The binder covers a mixed surface on a bacterial phosphoglycolate phosphatase: helices bearing aliphatic and aromatic side chains, bordered by loops and charged patches. It is an 86-residue minibinder with three helices.

Target sequence: MIYRFIILDFDGTLADSAAWTTRALIEGAERHGYRRLDEAGVEALRGLDNRAIIRSLGLPFWKLPGIARDMRRRMAAEAGSIPLFPGSAGMLEALADRGATLSIVTSNAEENVRRILGPALCRRIALMECGASLFDKARRLRRVLRRAGAPAEAAIALGDEVRDIEAAREAGIAAGAVAWGYATRDLLASRRPDFLFDRMEEVAGALLPLSPAPKPPPGSPGATAAAPPARE

Starting binder sequence: MKGIKLNPKEKEEATERHDEIFEKFMEFNKEELREATEEARRSGHPAKGSRVFFKLFFVLFDGAPGLTPDEREEMDELSELLEENQ

Predicted structure:
């Protein structure tokens, strides 16, 4: 399979936003008056359900929308300090140099995405669908496909969470999971994506191979496979 | 809403109305929020706690179903009003 139309998630896939989100949550305690957290306390939140997380902060519920708006304003103001993962720029360049049409679908704001990517990488991105909600990612993927004139069989969505795999399937395109983001490799593998990548340098060769596969001798299993899925 | 002062009874009523709308939203989205929390709990990523926190806020502000546009606007207005009167 050759995938000339590649749609990427942003946070946790291209951008290493985790340090920023952890710091913002910790600093928010002084800004908003919720329970002080250190990094261990932030980590402990993942053991709680949603209502327990809210209660553990010690806030009335009506403060939550204001906190959320403040966090969004802070991300917009501080986007320039959020780094790409090492290798993100190289992966995007390699895909583009091999003739891929690159698009981004993300809940993050377009202004933030552009500031984090920088102008050189933005010129390699054909389409951006930013501000996507958690609940309509498949619809946004389908819109990008339509805008790009992309046949579904030539398109793949790359993301670092289970939701990205599910959205790709709902949109009727291939799902590529990346194991360097938020979800664990085992969780991603359990959802049987079409591709599972451990490192960014694996992506371009798998999705846009430059060399034709050699013909195997008769009776040789597996040598005729187009692009290998990740093994584990 | 700007400059509106609330007496203690009015603050209680605004809080109760906000929380009524908020609970409707949480109940409608409880399975999506539960699924996101389960994914986060099973992850080994060191910043996953903050990711779970931010997913709650994305749901609140990304047009999640369960509230009409009027209800979402009312929830936001009550939050701002209470913030100005704390």
């Amino acid at each position: 399979m050759i995938y000339r139309f590649i749609i990427l998630d942003f946070d946790g896939t291209l951008a290493d936003s985790a340090a920023w989100t952890t710091r913002a949550l910790i600093e928010g305690a002084e800004r908003h008056g919720y329970r002080r957290l250190d990094e261990a306390g932030v980590e402990a939140l993942r053991g709680l359900d949603n209502r327990a997380i809210i209660r553990s902060l010690g806030l009335p519920f009506w403060k939550l929308p204001g906190i959320a708006r403040d966090m969004r304003r802070r991300m917009a103001a501080e986007a320039g300090s959020i780094p790409l993962f090492p290798g993100s720029a190289g992966m995007l360049e390699a895909l583009a140099d091999r003739g891929a049409t690159l698009s981004i679908v993300t809940s993050n704001a377009e202004e933030n995405v552009r500031r984090i990517l920088g102008p050189a990488l933005c010129r390699r991105i054909a389409l951006m669908e930013c501000g996507a909600s958690l609940f309509d990612k498949a619809r946004r993927l389908r819109r990008v496909l339509r805008r790009a004139g992309a046949p579904a069989e030539a398109a793949i969505a790359l993301g670092d969470e289970v939701r990205d795999i599910e959205a790709a399937r709902e949109a009727g395109i291939a799902a590529g999971a990346v194991a360097w983001g938020y979800a664990t490799r085992d969780l991603l593998a359990s959802r049987r994506p079409d591709f599972l990548f451990d490192r960014m340098e694996e992506v371009a060769g798998a999705l846009l191979p430059l060399s034709p596969a050699p013909k195997p001798p008769p009776g040789s299993p597996g040598a005729t496979a187009a692009a290998p899925p990740a093994r584990e | 809403m700007k400059g509106i002062k609330l007496n203690p009874k009015e603050k209680e009523e605004a809080t109760e109305r906000h929380d009524e709308i908020f609970e409707k939203f949480m109940e409608f989205n409880k399975e999506e929020l539960r699924e996101a929390t389960e994914e986060a709990r099973r992850s080994g990523h060191p910043a996953k706690g903050s990711r779970v926190f931010f997913k709650l806020f994305f749901v609140l502000f990304d047009g999640a179903p369960g509230l009409t546009p009027d209800e979402r606007e009312e929830m936001d207005e009550l939050s701002e009003l209470l913030e100005e009167n704390q």

All structures and changes in binding described here are computed rather than measured. Each round mutates the template, meaning the best design so far.

## Round 1: p.Glu32Gly and p.Phe57Leu

In the binder's first helix, Glu32 touches target Phe135 and forms a salt bridge with Arg163. In its second, Phe57 rests against target Leu64, Ile67 and Ala68. With both mutations, the complex is predicted to form more readily.

Gly32 only grazes Arg163, Leu57 keeps Ile67 and Ala68, and binder Arg41 gains hydrogen bonds to the target. Leucine may fit more comfortably than a ring, but neither mutation can be credited alone. Both enter the template.

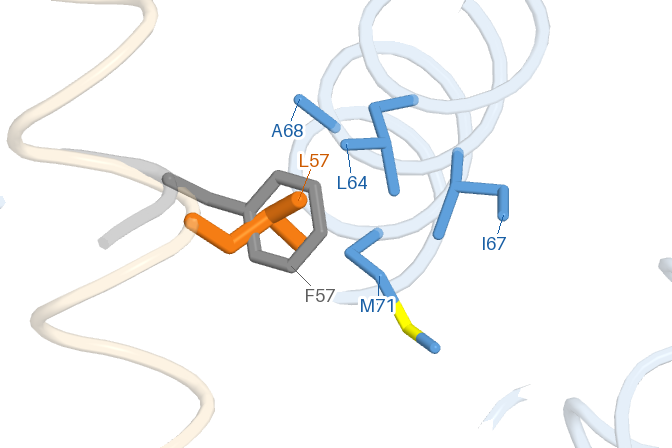
The p.Phe57Leu site, with the old side chain gray, the new one orange, and target Leu64, Ile67, Ala68 and Met71 blue. Dashes in these pictures mark polar contacts in a single prediction; the text counts only contacts that most of the models share.

## Round 2: p.Glu23Asp

Binder Glu23, in the first helix, forms a salt bridge with target Arg51. When it is shortened to aspartate, predicted binding stays put.

Asp23 keeps the bridge, suggesting that either acid serves, although some contacts elsewhere disappear. The template is unchanged.

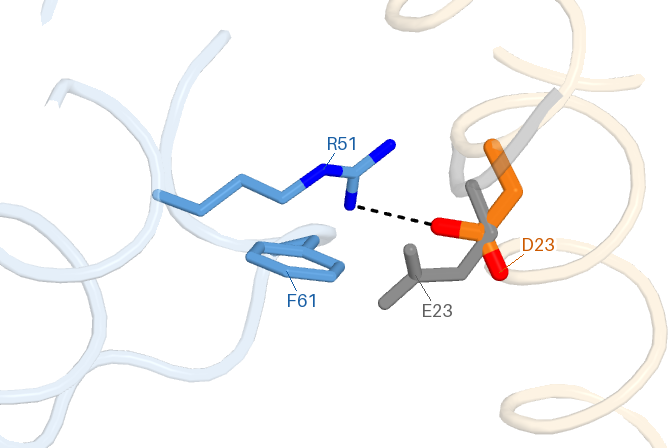
The p.Glu23Asp site with target Arg51 and Phe61.

## Round 3: p.His45Ser

His45, in the loop after the binder's first helix, lies against target Ala18. The serine variant's modelled grip is no tighter or looser than before.

Ser45 merely brushes target Glu43, so the histidine ring probably contributes little. The template keeps His45.

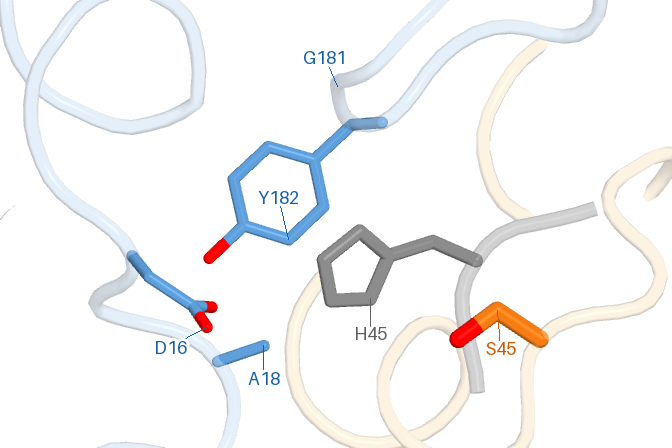
The p.His45Ser site with target Asp16, Ala18, Gly181 and Tyr182.

## Round 4: p.Lys48Ala

Lys48 opens the binder's second helix, pairing with target Glu43 while pressing against the positively charged Arg46. Given alanine here, the variant is expected to surpass the template in binding by a wide margin.

Ala48 still touches Arg46 but gives up the salt bridge. Relief from repulsion between like charges plausibly outweighs that loss, a reminder to judge a charge by all its neighbours. The mutation is carried forward.

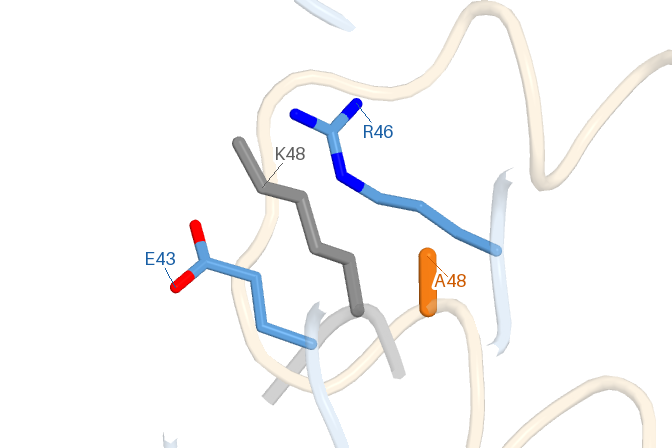
The p.Lys48Ala site with target Glu43 and Arg46.

## Round 5: p.Phe54Val

Phe54, in the binder's second helix, nestles among target Trp20, Thr21, Leu25 and Met71. In the prediction, valine appears to impair binding.

Val54 reaches only Thr21, probably leaving this largely hydrophobic patch underfilled. Phe54 stays.

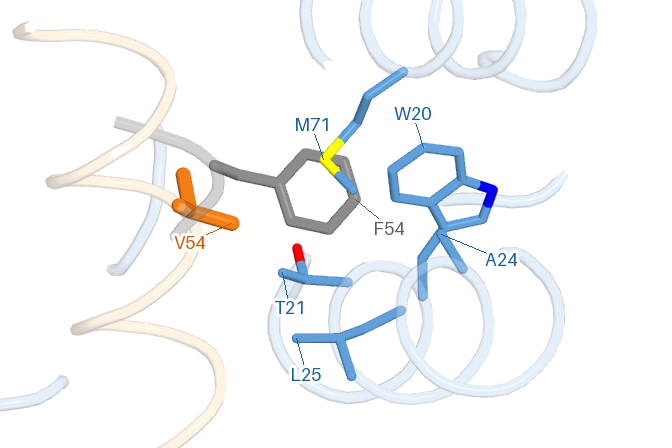
The p.Phe54Val site with target Trp20, Thr21, Ala24, Leu25 and Met71.

## Round 6: p.Glu39Pro

Binder Glu39, in the first helix, hydrogen-bonds to the backbone of target Val162 and sits near the like-charged Glu161. Relative to the template, proline is predicted to be detrimental to binding.

Pro39 touches both residues but loses the hydrogen bond. That loss, along with proline's tendency to disrupt helices, may cost more than removing the repulsion saves. The template retains Glu39.

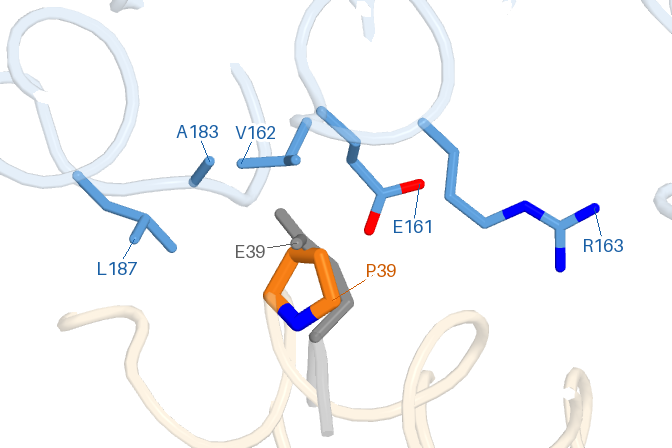
The p.Glu39Pro site with target Glu161, Val162, Arg163, Ala183 and Leu187.

## Round 7: p.Phe61His

Late in the second helix, the binder's Phe61 contacts target Ala68, Arg69, Met71 and Arg72, and its backbone hydrogen-bonds to Arg72. If it becomes histidine, the complex is predicted to form far more readily.

His61 stays against Ala68 and both arginines, without that hydrogen bond, while binder Phe58 picks up Met71. A smaller, polar ring may suit this charged edge and let its neighbours settle. His61 joins the template.

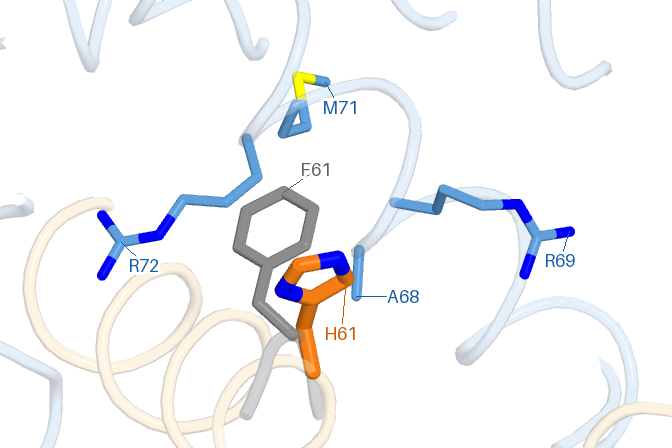
The p.Phe61His site with target Ala68, Arg69, Met71 and Arg72.

## Round 8: p.Ser50Tyr and p.Phe54Ile

On the binder's second helix, Ser50 hydrogen-bonds to target Thr21, and Phe54 meets target Trp20, Thr21, Ala24, Leu25 and Met71. With both replaced, computed binding goes down sharply.

Tyr50 trades the hydrogen bond for contacts with target Leu25, Leu37, Val42 and Leu45, while Ile54 loses Trp20 and Ala24. Removing the phenylalanine ring probably hurts, as with valine, but tyrosine's share cannot be separated. Neither is kept.

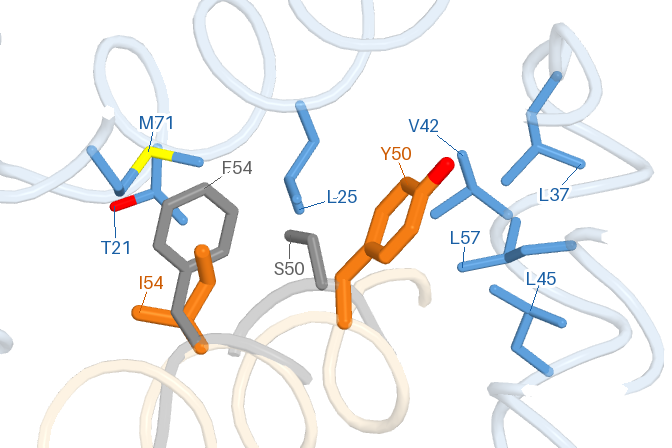
The p.Ser50Tyr and p.Phe54Ile sites with target residues including Thr21, Leu25, Val42 and Met71.

## Round 9: p.Arg41Gln and p.Leu57Trp

Binder Arg41, in the first helix, touches target Gly47, and binder Leu57 touches target Ile67 and Ala68. The double variant's predicted grip is looser than before.

Gln41 adds a hydrogen bond to the Gly47 backbone, and Trp57 also reaches target Leu25 and Met71. However, binder Phe53 loses target Leu64. The bulky indole may disturb nearby packing, though the glutamine could also be responsible. The template stands.

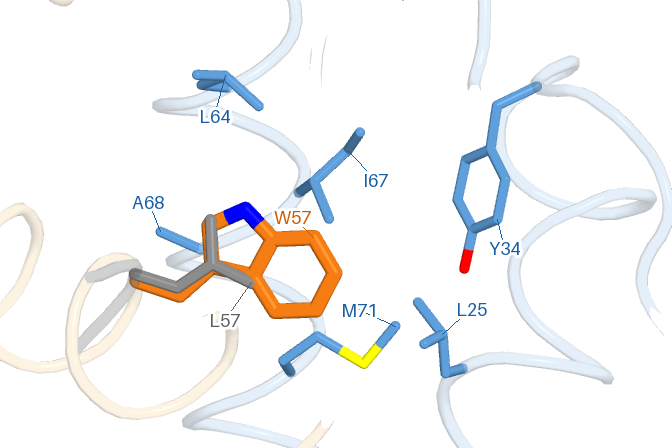
The p.Leu57Trp site with target residues including Leu25, Ile67, Ala68 and Met71.

## Round 10: p.Thr15Ile

Thr15, in the binder's first helix, scarcely reaches target Trp62. Given isoleucine, the variant is expected to equal the template in binding.

Ile15 does settle against Trp62, but this contact may be too peripheral to matter. Thr15 remains.

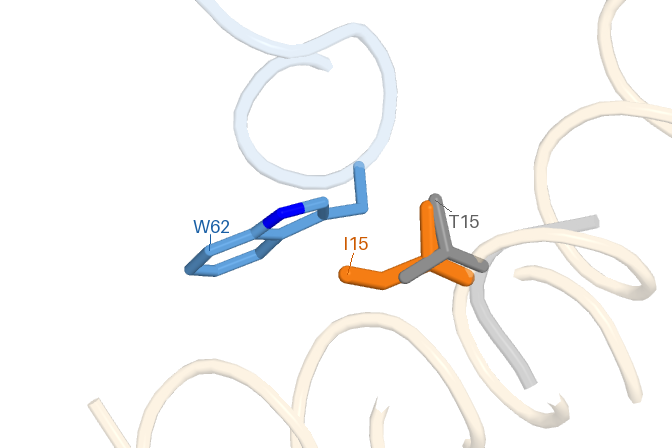
The p.Thr15Ile site with target Trp62.

## Round 11: p.Phe22Leu and p.Glu80Asp

Phe22, in the binder's first helix, leans on target Phe61 and Leu64. Glu80, in its third, pairs with target Arg69. Together, the mutations appear to have no effect on modelled binding.

Leu22 holds only target Phe61, and Asp80 preserves the salt bridge. Retaining each position's chemical character seems sufficient. Neither mutation is adopted.

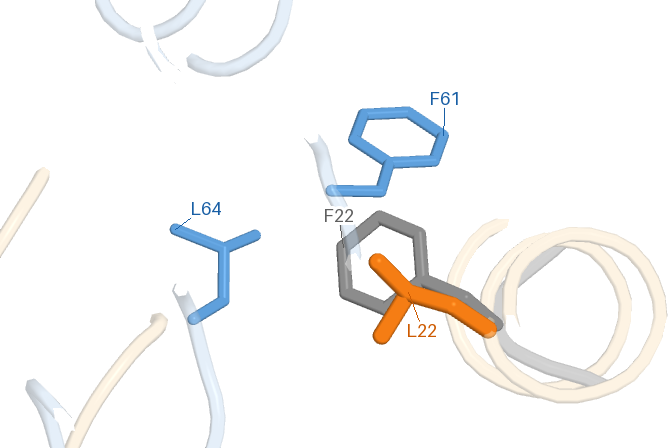
The p.Phe22Leu site with target Phe61 and Leu64.

## Round 12: p.Thr37Tyr

Binder Thr37, in the first helix, sits against Asp49 in a target loop. Tyrosine is predicted to be neutral for binding relative to the template.

Tyr37 additionally touches target Leu48, and the contacts do not explain why this brings no gain. Thr37 is retained.

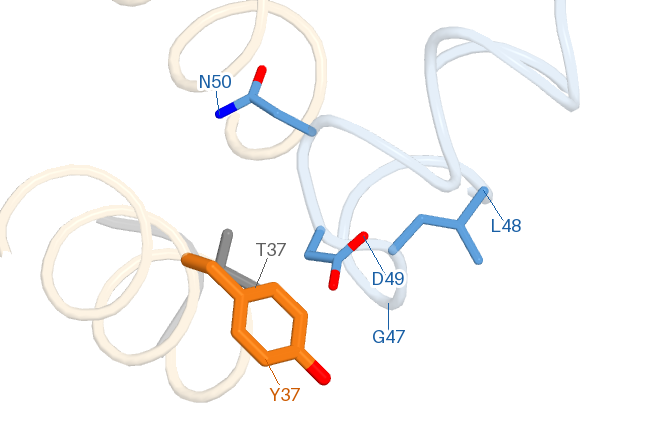
The p.Thr37Tyr site with target Gly47, Leu48, Asp49 and Asn50.

## Round 13: p.Thr37His and p.Arg42Leu

Binder Thr37 touches target Asp49, while Arg42, further along the same helix, lies on target Leu187 near the like-charged Arg191. With both mutations, the complex is expected to form about as readily as before.

His37 hydrogen-bonds to the target backbone at Leu48 and Asp49, and Leu42 keeps Leu187 without the repulsion. Water may compete for such bonds and screen such charges, limiting the benefit. The template is unchanged.

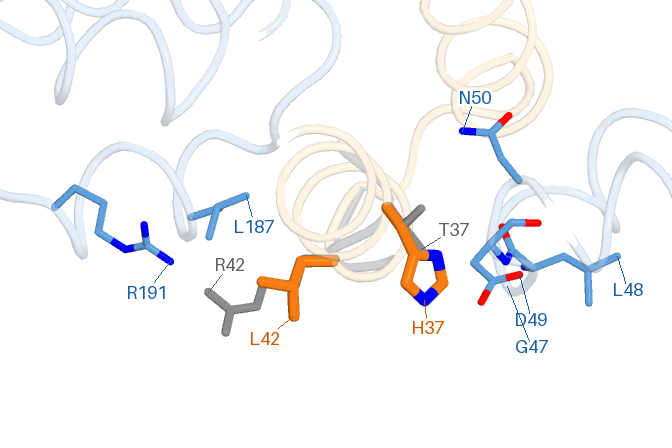
The p.Thr37His and p.Arg42Leu sites with target residues including Leu48, Asp49, Leu187 and Arg191.

## Round 14: p.Ser79Met

Ser79, in the binder's third helix, hydrogen-bonds to the backbone of target Trp62 and touches Pro65. With methionine, computed binding holds steady.

Met79 instead lies against target Trp62 and Gly66, and binder Glu83 loses its salt bridge to target Lys63. New packing may offset the lost polar contacts. Ser79 stays.

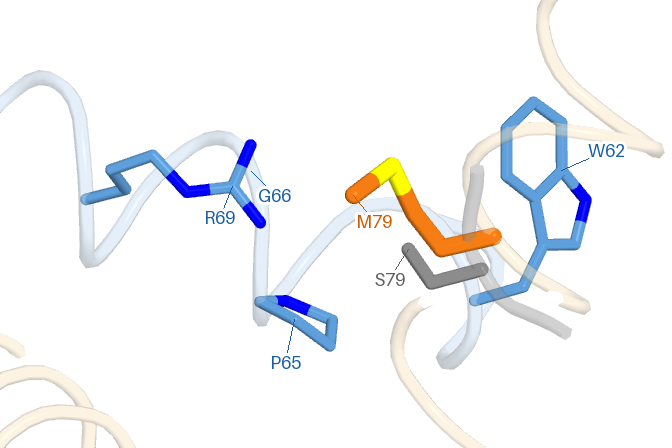
The p.Ser79Met site with target Trp62, Pro65, Gly66 and Arg69.

## Round 15: p.Met75Arg

Binder Met75, also in the third helix, rests on target Pro65. The arginine variant's predicted grip is neither tighter nor looser.

Arg75 keeps that contact, perhaps because its aliphatic stem stands in for methionine. The mutation is not carried forward.

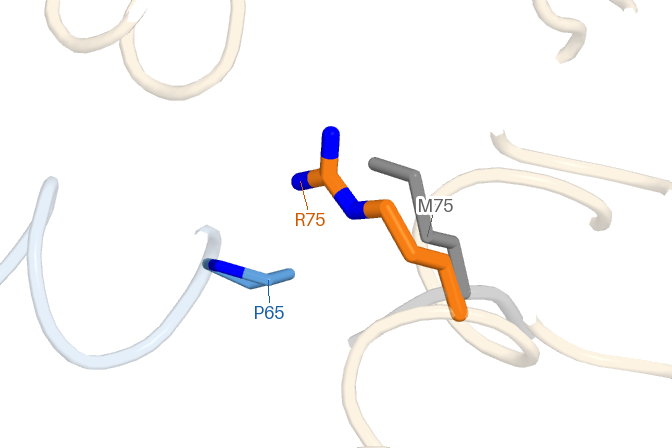
The p.Met75Arg site with target Pro65.

## What the predictions favor

The best design overall comes from round 7 and carries p.Glu32Gly, p.Lys48Ala, p.Phe57Leu and p.Phe61His. It is predicted to bind far better than the start, with a confidently modelled interface.

Final binder sequence: MKGIKLNPKEKEEATERHDEIFEKFMEFNKEGLREATEEARRSGHPAAGSRVFFKLLFVLHDGAPGLTPDEREEMDELSELLEENQ

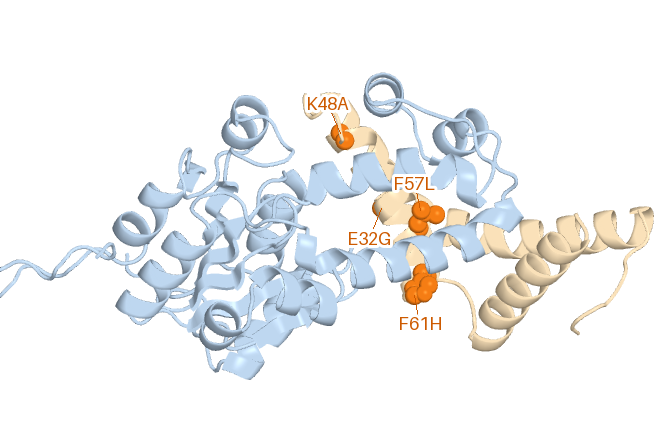
The whole final complex, with the target pale blue, the binder pale orange, and side chains that differ from the start as orange spheres.

The binder's second helix carries the core of the interface, with Phe53, Phe54 and Phe58 on hydrophobic surface and Arg51 and Lys55 pairing with target Glu161. Along this helix, the predictions favor a small, uncharged residue at 48, an aromatic ring at 54 and histidine over phenylalanine at 61. Serine at 50, leucine at 57 and glycine at 32 in the first helix are supported only by paired mutations.

The flanking helices cover target Phe61, Trp62 and Pro65, and supply acids at binder positions 23 and 80 for target arginines. They tolerate several substitutions, but extra contacts there bring no clear predicted gain. The predictions argue against a positive charge beside target Arg46, a smaller aliphatic residue at binder position 54 and proline at 39, and, less certainly, against bulky aromatics at 50 and 57.